Reshaping a minibinder against a Campylobacter plasmid stabilization protein

Our target is a plasmid stabilization protein from Campylobacter: MKIIQSPRFVKEINTILSFIAQDSKTRARTFKDELLMQSKDLANMPFRFRKSITSDNDNVRDFIFKGYVIPFLIQDDTITVLGIYKENEWKS

Our starting design is a minibinder of 63 residues: MSIEEAIEIVKEYAKNHSPEEVADYLKNEKGYSVDTIKKILDNIDDPEFLALGFGVLLYLLSQ

The site combines the target's first strand, K2 to Q5, with helical stretches from F9 to A21 and K25 to K40. The binder lays its fourth helix across it, with further contacts from helices 2 and 3 and a loop. All structures and binding effects here are computed estimates, untested by experiment. Each trial alters the best design so far, which we call the template.

Q: Any binding benefit from L50->Y + F54->N + L57->R + L61->Y?

A: None; it is a large predicted liability. These helix 4 residues originally cover target side chains including L17, F9, L36 and K40, and the variant cannot be placed reliably. Making that face more polar is a plausible cause.

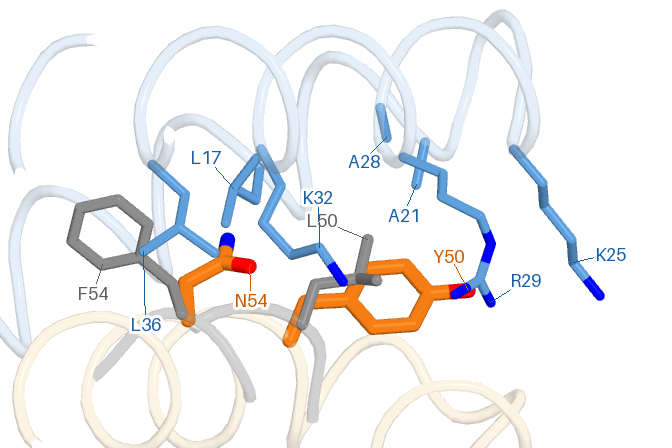
F54->N + L50->Y overlaid on the template's pose near target L17, R29, K32 and L36, with old side chains gray, new ones orange and target residues blue. In every panel, a dashed line is a polar contact in that particular model; only those that persist from model to model count as bonds in the text.

Q: Is binding worse or better with L50->I + F54->M + L57->K?

A: Far worse, by prediction. No dependable binding arrangement emerges. Losing the ring beside target F9 and L35 could hurt, as could bringing a charge toward target L36.

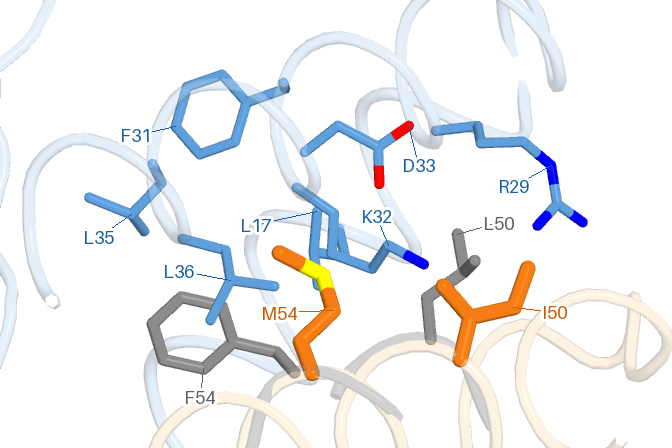
F54->M + L50->I overlaid on the template's pose near target L17, K32, L35 and L36.

Q: Should we expect D45->E + P47->V to leave binding intact, or change it?

A: Expect a change for the better. Loop residue 45 goes from grazing target R29 to a backbone hydrogen bond with it, while binder D42 loses its own. Valine, like proline, rests against target A21 and K25. This exchange does not clearly explain the gain. The variant becomes the template.

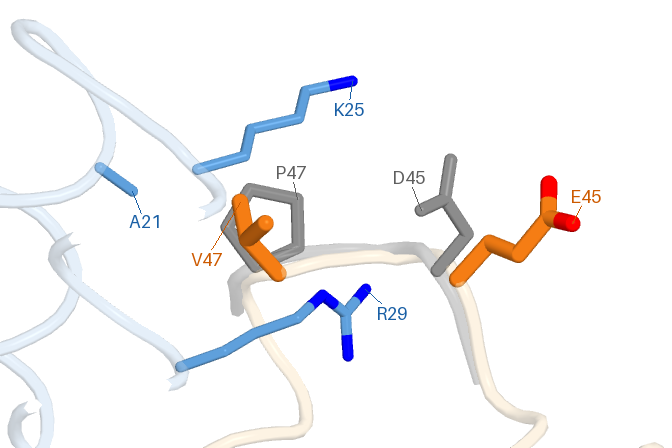
P47->V + D45->E beside target A21, K25 and R29.

Q: Does S18->T + G53->A + L57->M compromise binding?

A: No, it strengthens predicted binding. Methionine keeps leucine's contact with target L36, which binder L61 now also meets. Binder A53 newly brushes target K32, and position 18 stays off the interface. Alanine may steady helix 4 better than flexible glycine, though no change is tested alone. All three carry forward.

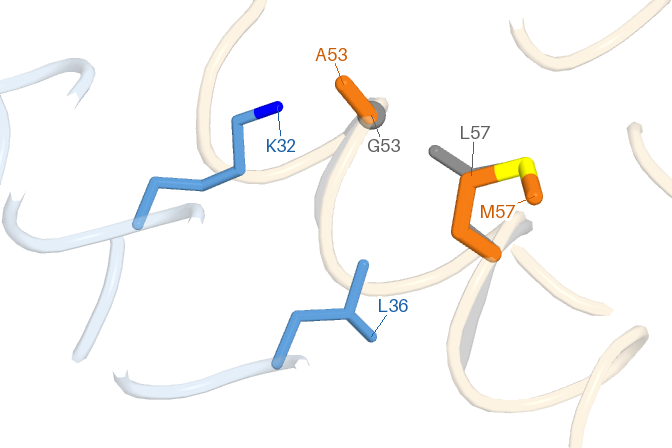
L57->M + G53->A beside target K32 and L36.

Q: How does binding shift, if at all, with I9->L + P19->A + A23->G + K39->R?

A: The prediction shifts upward. Only position 19 approaches the target, grazing Q5 and V10 before and just Q5 afterward. Binder A51 loses contact with target I13, and binder G55 and L58 loosen from target Q5, so contacts do not explain the improvement. This is the new template.

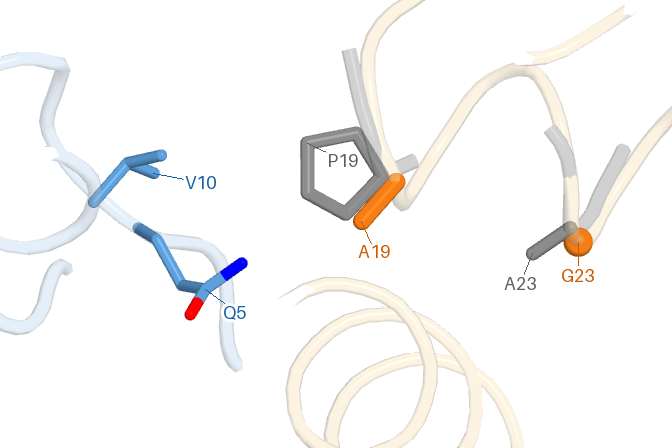
P19->A + A23->G with target Q5 and V10.

Q: Does E20->P + L50->S hold the target more firmly than the template does?

A: No, far less firmly in the model. Proline still meets target I4 but cannot make glutamate's hydrogen bond to the target's Q5 backbone. Small, polar serine gives up leucine's packing against target A28 and R29, and binder V47 leaves target A21 and K25. Either change could be responsible.

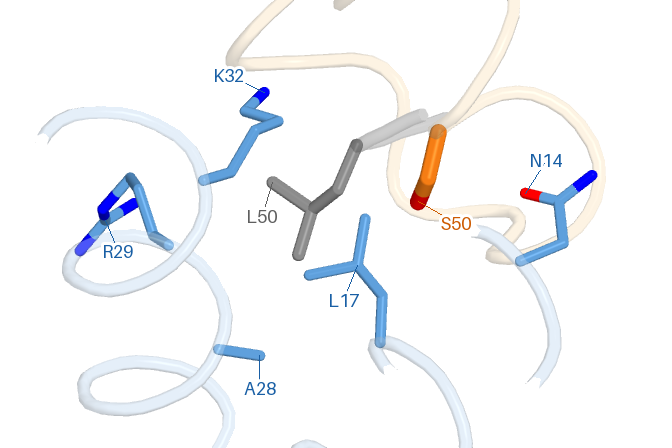
L50->S among target N14, L17, A28, R29 and K32.

Q: Any binding benefit from F54->Y + L58->F + S62->L + Q63->N?

A: None; predicted binding falls sharply. Binder Y54 adds a hydrogen bond to target S39, F58 reaches target L42 and V81, and N63 takes over serine's bond to the target's I3 backbone. However, binder E20 and Y59 lose their hold on the target strand. The added bulk may push them away.

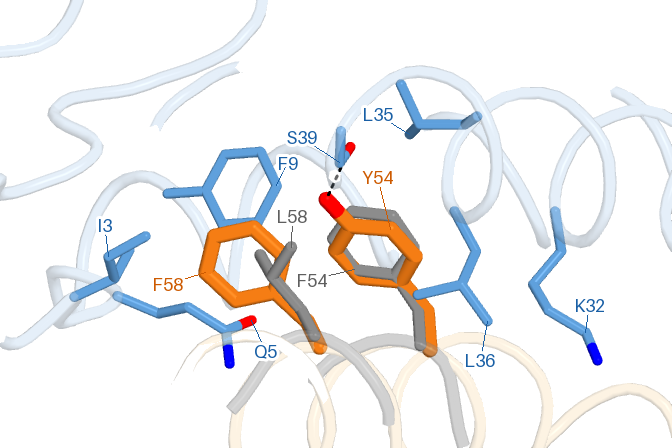
F54->Y + L58->F against target I3, F9, L36 and S39.

Q: Is binding worse or better with E45->Y + S62->W?

A: Worse, as modelled. Tyrosine loses the backbone hydrogen bond to target R29. Tryptophan bonds to target I3 through its backbone and spreads over target S39, K40 and A43, while binder L58 loses its contact with that serine. A large ring here may crowd its neighbor.

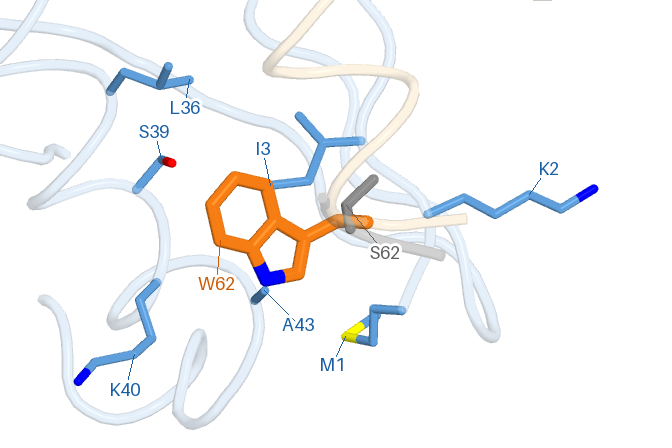
S62->W near target I3, S39, K40 and A43.

Q: Should we expect E20->Y + D46->Q to leave binding intact, or change it?

A: Expect a change for the worse. Tyrosine stays against target I4 but loses the bond to the target's Q5 backbone, and binder Y59 leaves target I4. Position 46 loses only a faint touch on target R29. As with proline, the missing glutamate hydrogen bond is a likely cost.

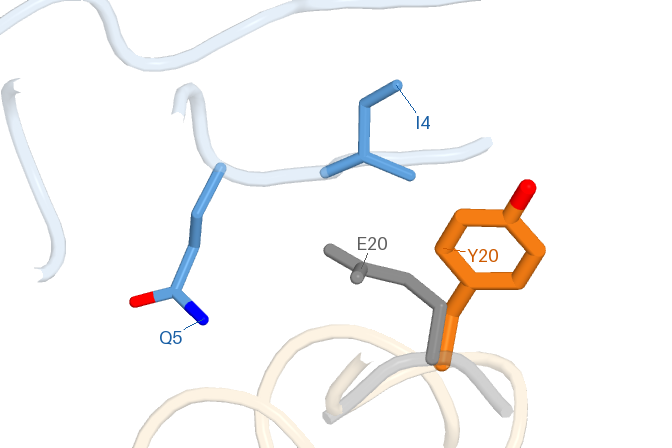
E20->Y beside target I4 and Q5.

Q: Does L50->F + F54->A compromise binding?

A: Yes, predicted binding is compromised. Binder F50 adds target K25 and K32 to leucine's contacts, but A54 no longer reaches target F9, L35 or L36. The salt bridge from binder D42 to target K32 also goes. A ring one helical turn away apparently cannot replace the one at 54.

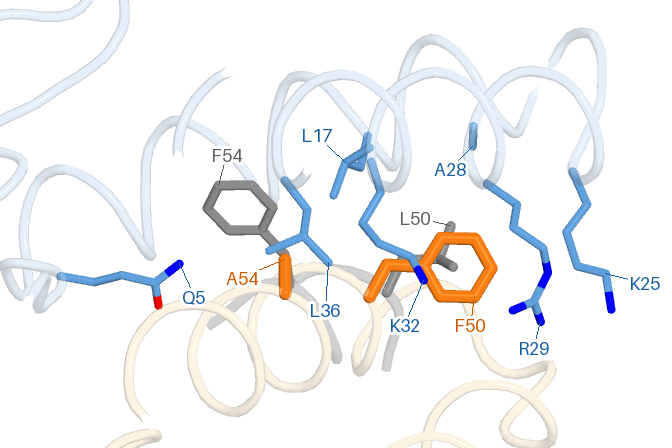
L50->F + F54->A near target K25, A28, R29, K32 and L36.

Q: How does binding shift, if at all, with A51->N + S62->I?

A: The estimate shifts steeply downward. In the template, A51 sits against target N14 and S62 bonds to the target's I3 backbone. The variant has no trustworthy placement, so we can only suspect that larger side chains fit poorly, or that serine's hydroxyl is missed.

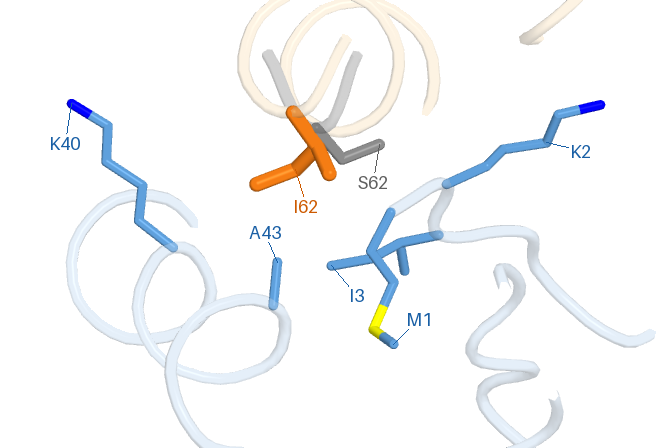
S62->I with target K2, I3, K40 and A43.

Q: Does L9->I + E45->D + D46->E + F49->Y hold the target more firmly than the template does?

A: No, about as firmly, by prediction. Binder D45 keeps the backbone bond to target R29, and the other three new residues make no lasting target contact. These conservative changes are not carried forward.

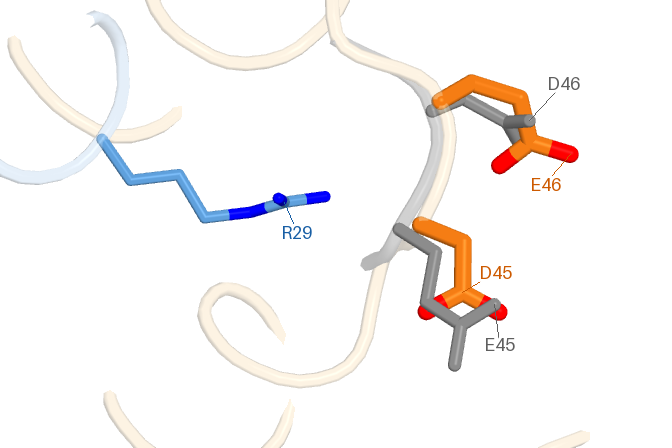
E45->D + D46->E beside target R29.

Q: Any binding benefit from I44->L + E48->R + L58->I + Y59->W?

A: None; it is a predicted liability. Binder I58 and W59 keep the old contacts and add target K40 and K2, respectively, while position 48 still skims target N14. Position 44 loses its backbone bond to target R29, which may contribute, as may isoleucine's weaker taste for helices at 58.

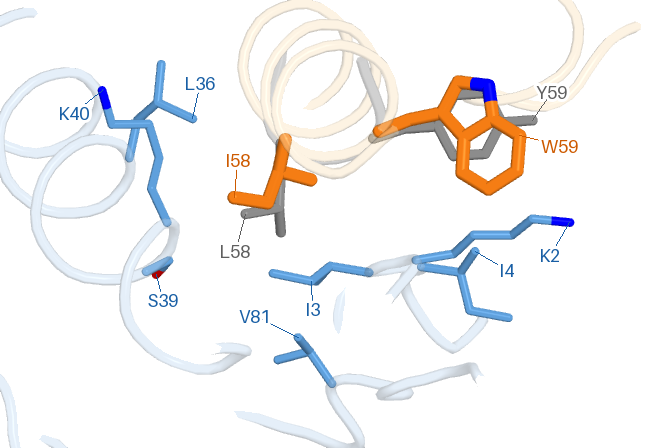
L58->I + Y59->W near target K2, I3, I4, L36 and K40.

Q: Is binding worse or better with E4->D + E45->D + D46->E?

A: Neither; the prediction is about unchanged, and the template stays. Binder D4 and E46 have no stable target partner. D45 only grazes target K25 and R29 this time, suggesting that the backbone bond at 45 is dispensable.

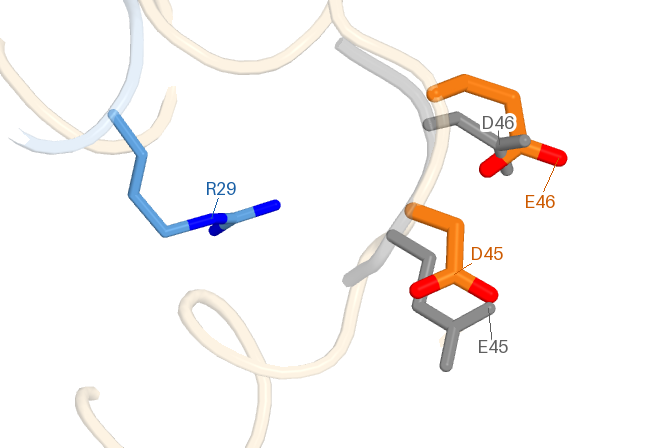
E45->D + D46->E with target R29.

Q: Should we expect L9->I + T36->E + E45->D + D46->E to leave binding intact, or change it?

A: Expect it to stay roughly intact. Binder D45 retains the backbone bond to target R29, while the other new residues, including the added charge in helix 3, lie clear of the target. We keep the template.

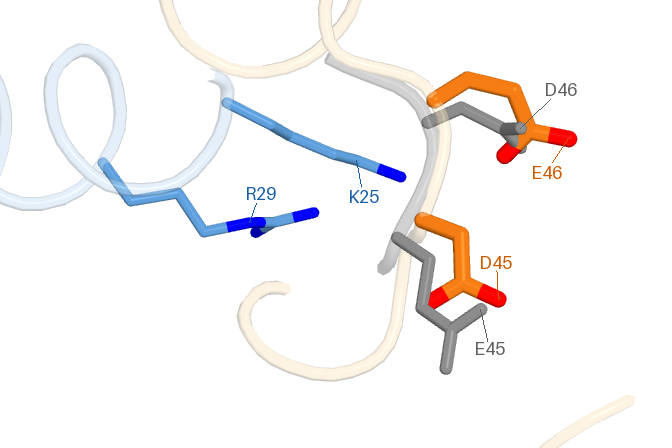
E45->D + D46->E near target K25 and R29.

Q: Does V47->W + G55->T + L58->F + S62->L compromise binding?

A: Yes, modelled binding weakens. The larger helix 4 residues gain contacts with target S18, Q5, L42, V81 and K40. Yet leucine loses serine's bond to target I3, and binder E20 and Y59 let go of the target strand, as in the earlier trial containing F58 and L62. More contact in one place can evidently cost contact elsewhere.

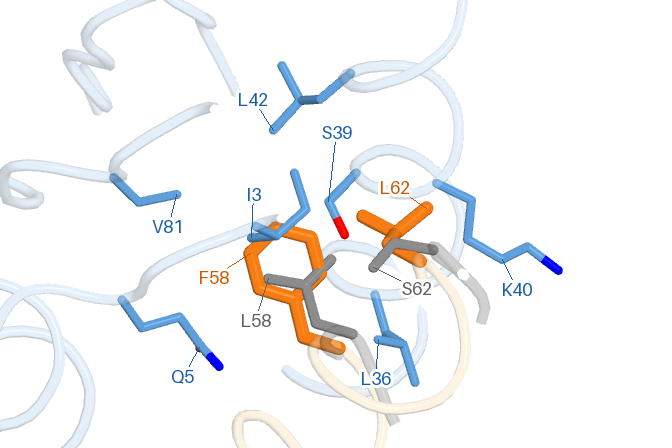
L58->F + S62->L against target I3, K40, L42 and V81.

Q: How does binding shift, if at all, with Y59->T + S62->L?

A: It shifts downward in the model. Threonine loses the ring's contact with target I4. Leucine adds target M1 and A43 but lacks a hydroxyl for the target's I3 backbone, and binder E20 detaches too. A looser grip on the strand again seems the likely cause.

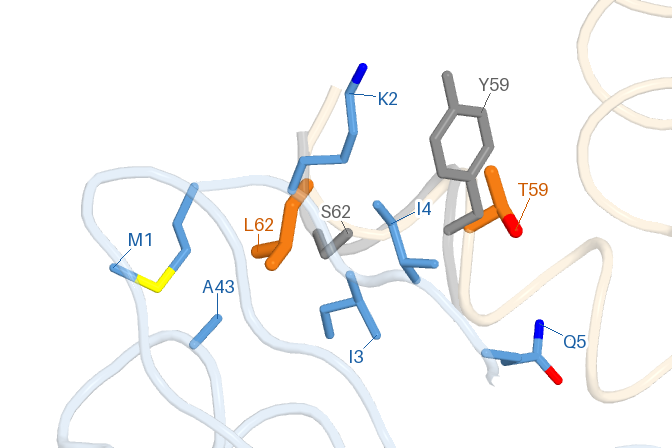
S62->L + Y59->T along target M1 to Q5 and A43.

Q: Does A19->S + I44->Q + A51->V + M57->L hold the target more firmly than the template does?

A: No, less firmly, by prediction. Binder S19 gains a hydrogen bond to target Q5 and V51 reaches target I13, while positions 44 and 57 keep their contacts. But binder E20 loses its bond to the strand, and V47 moves from target A21 and K25 to target L17 and S18. Bulk at 51 may nudge helix 4.

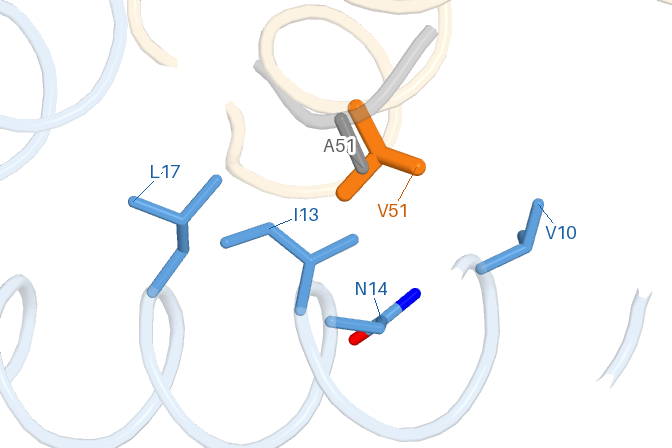
A51->V among target V10, I13, N14 and L17.

The best design overall comes from the fifth trial and is predicted to bind far better than the start: MSIEEAIELVKEYAKNHTAEEVGDYLKNEKGYSVDTIKRILDNIEDVEFLALAFGVMLYLLSQ

It carries I9->L + S18->T + P19->A + A23->G + K39->R + D45->E + P47->V + G53->A + L57->M.

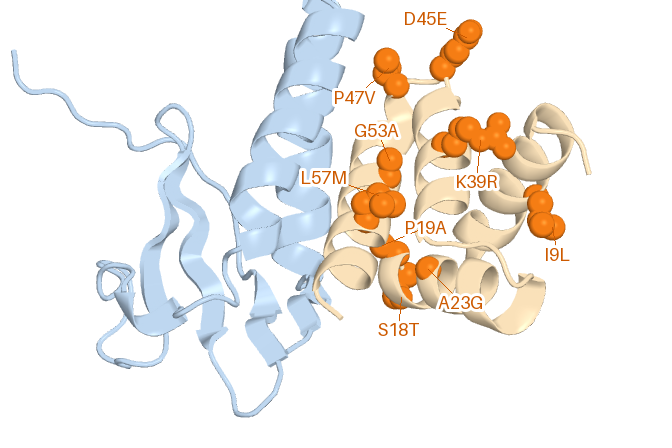
The final complex, with the target pale blue, the binder pale orange and side chains that differ from the start as orange spheres.

So what does this target want? The predictions favor a hydrophobic face on binder helix 4: valine at 47 against target A21 and K25, leucine at 50 against target A28 and R29, and phenylalanine at 54 among target F9, K32, L35 and L36. Methionine at 57 and leucine at 58 continue that face over target L36. Even the target's lysines and arginine suit such partners, because their long carbon chains offer nonpolar surface.

Along the target strand, the predictions favor binder E20 and S62 hydrogen bonding to the backbone, with the ring of binder Y59 over target I4. At the other end, binder D42 pairs with target K32, and the backbone of binder I44 bonds to target R29.

The predicted gains come in groups of modest changes that leave binder E20, L50, F54, L58, Y59 and S62 in place. Since no change is tested alone, the cautions are inferences: avoid polar or undersized residues at binder 50 and 54, extra bulk at 51, 58 and 62, and new contacts that come at the expense of the hold on the target strand.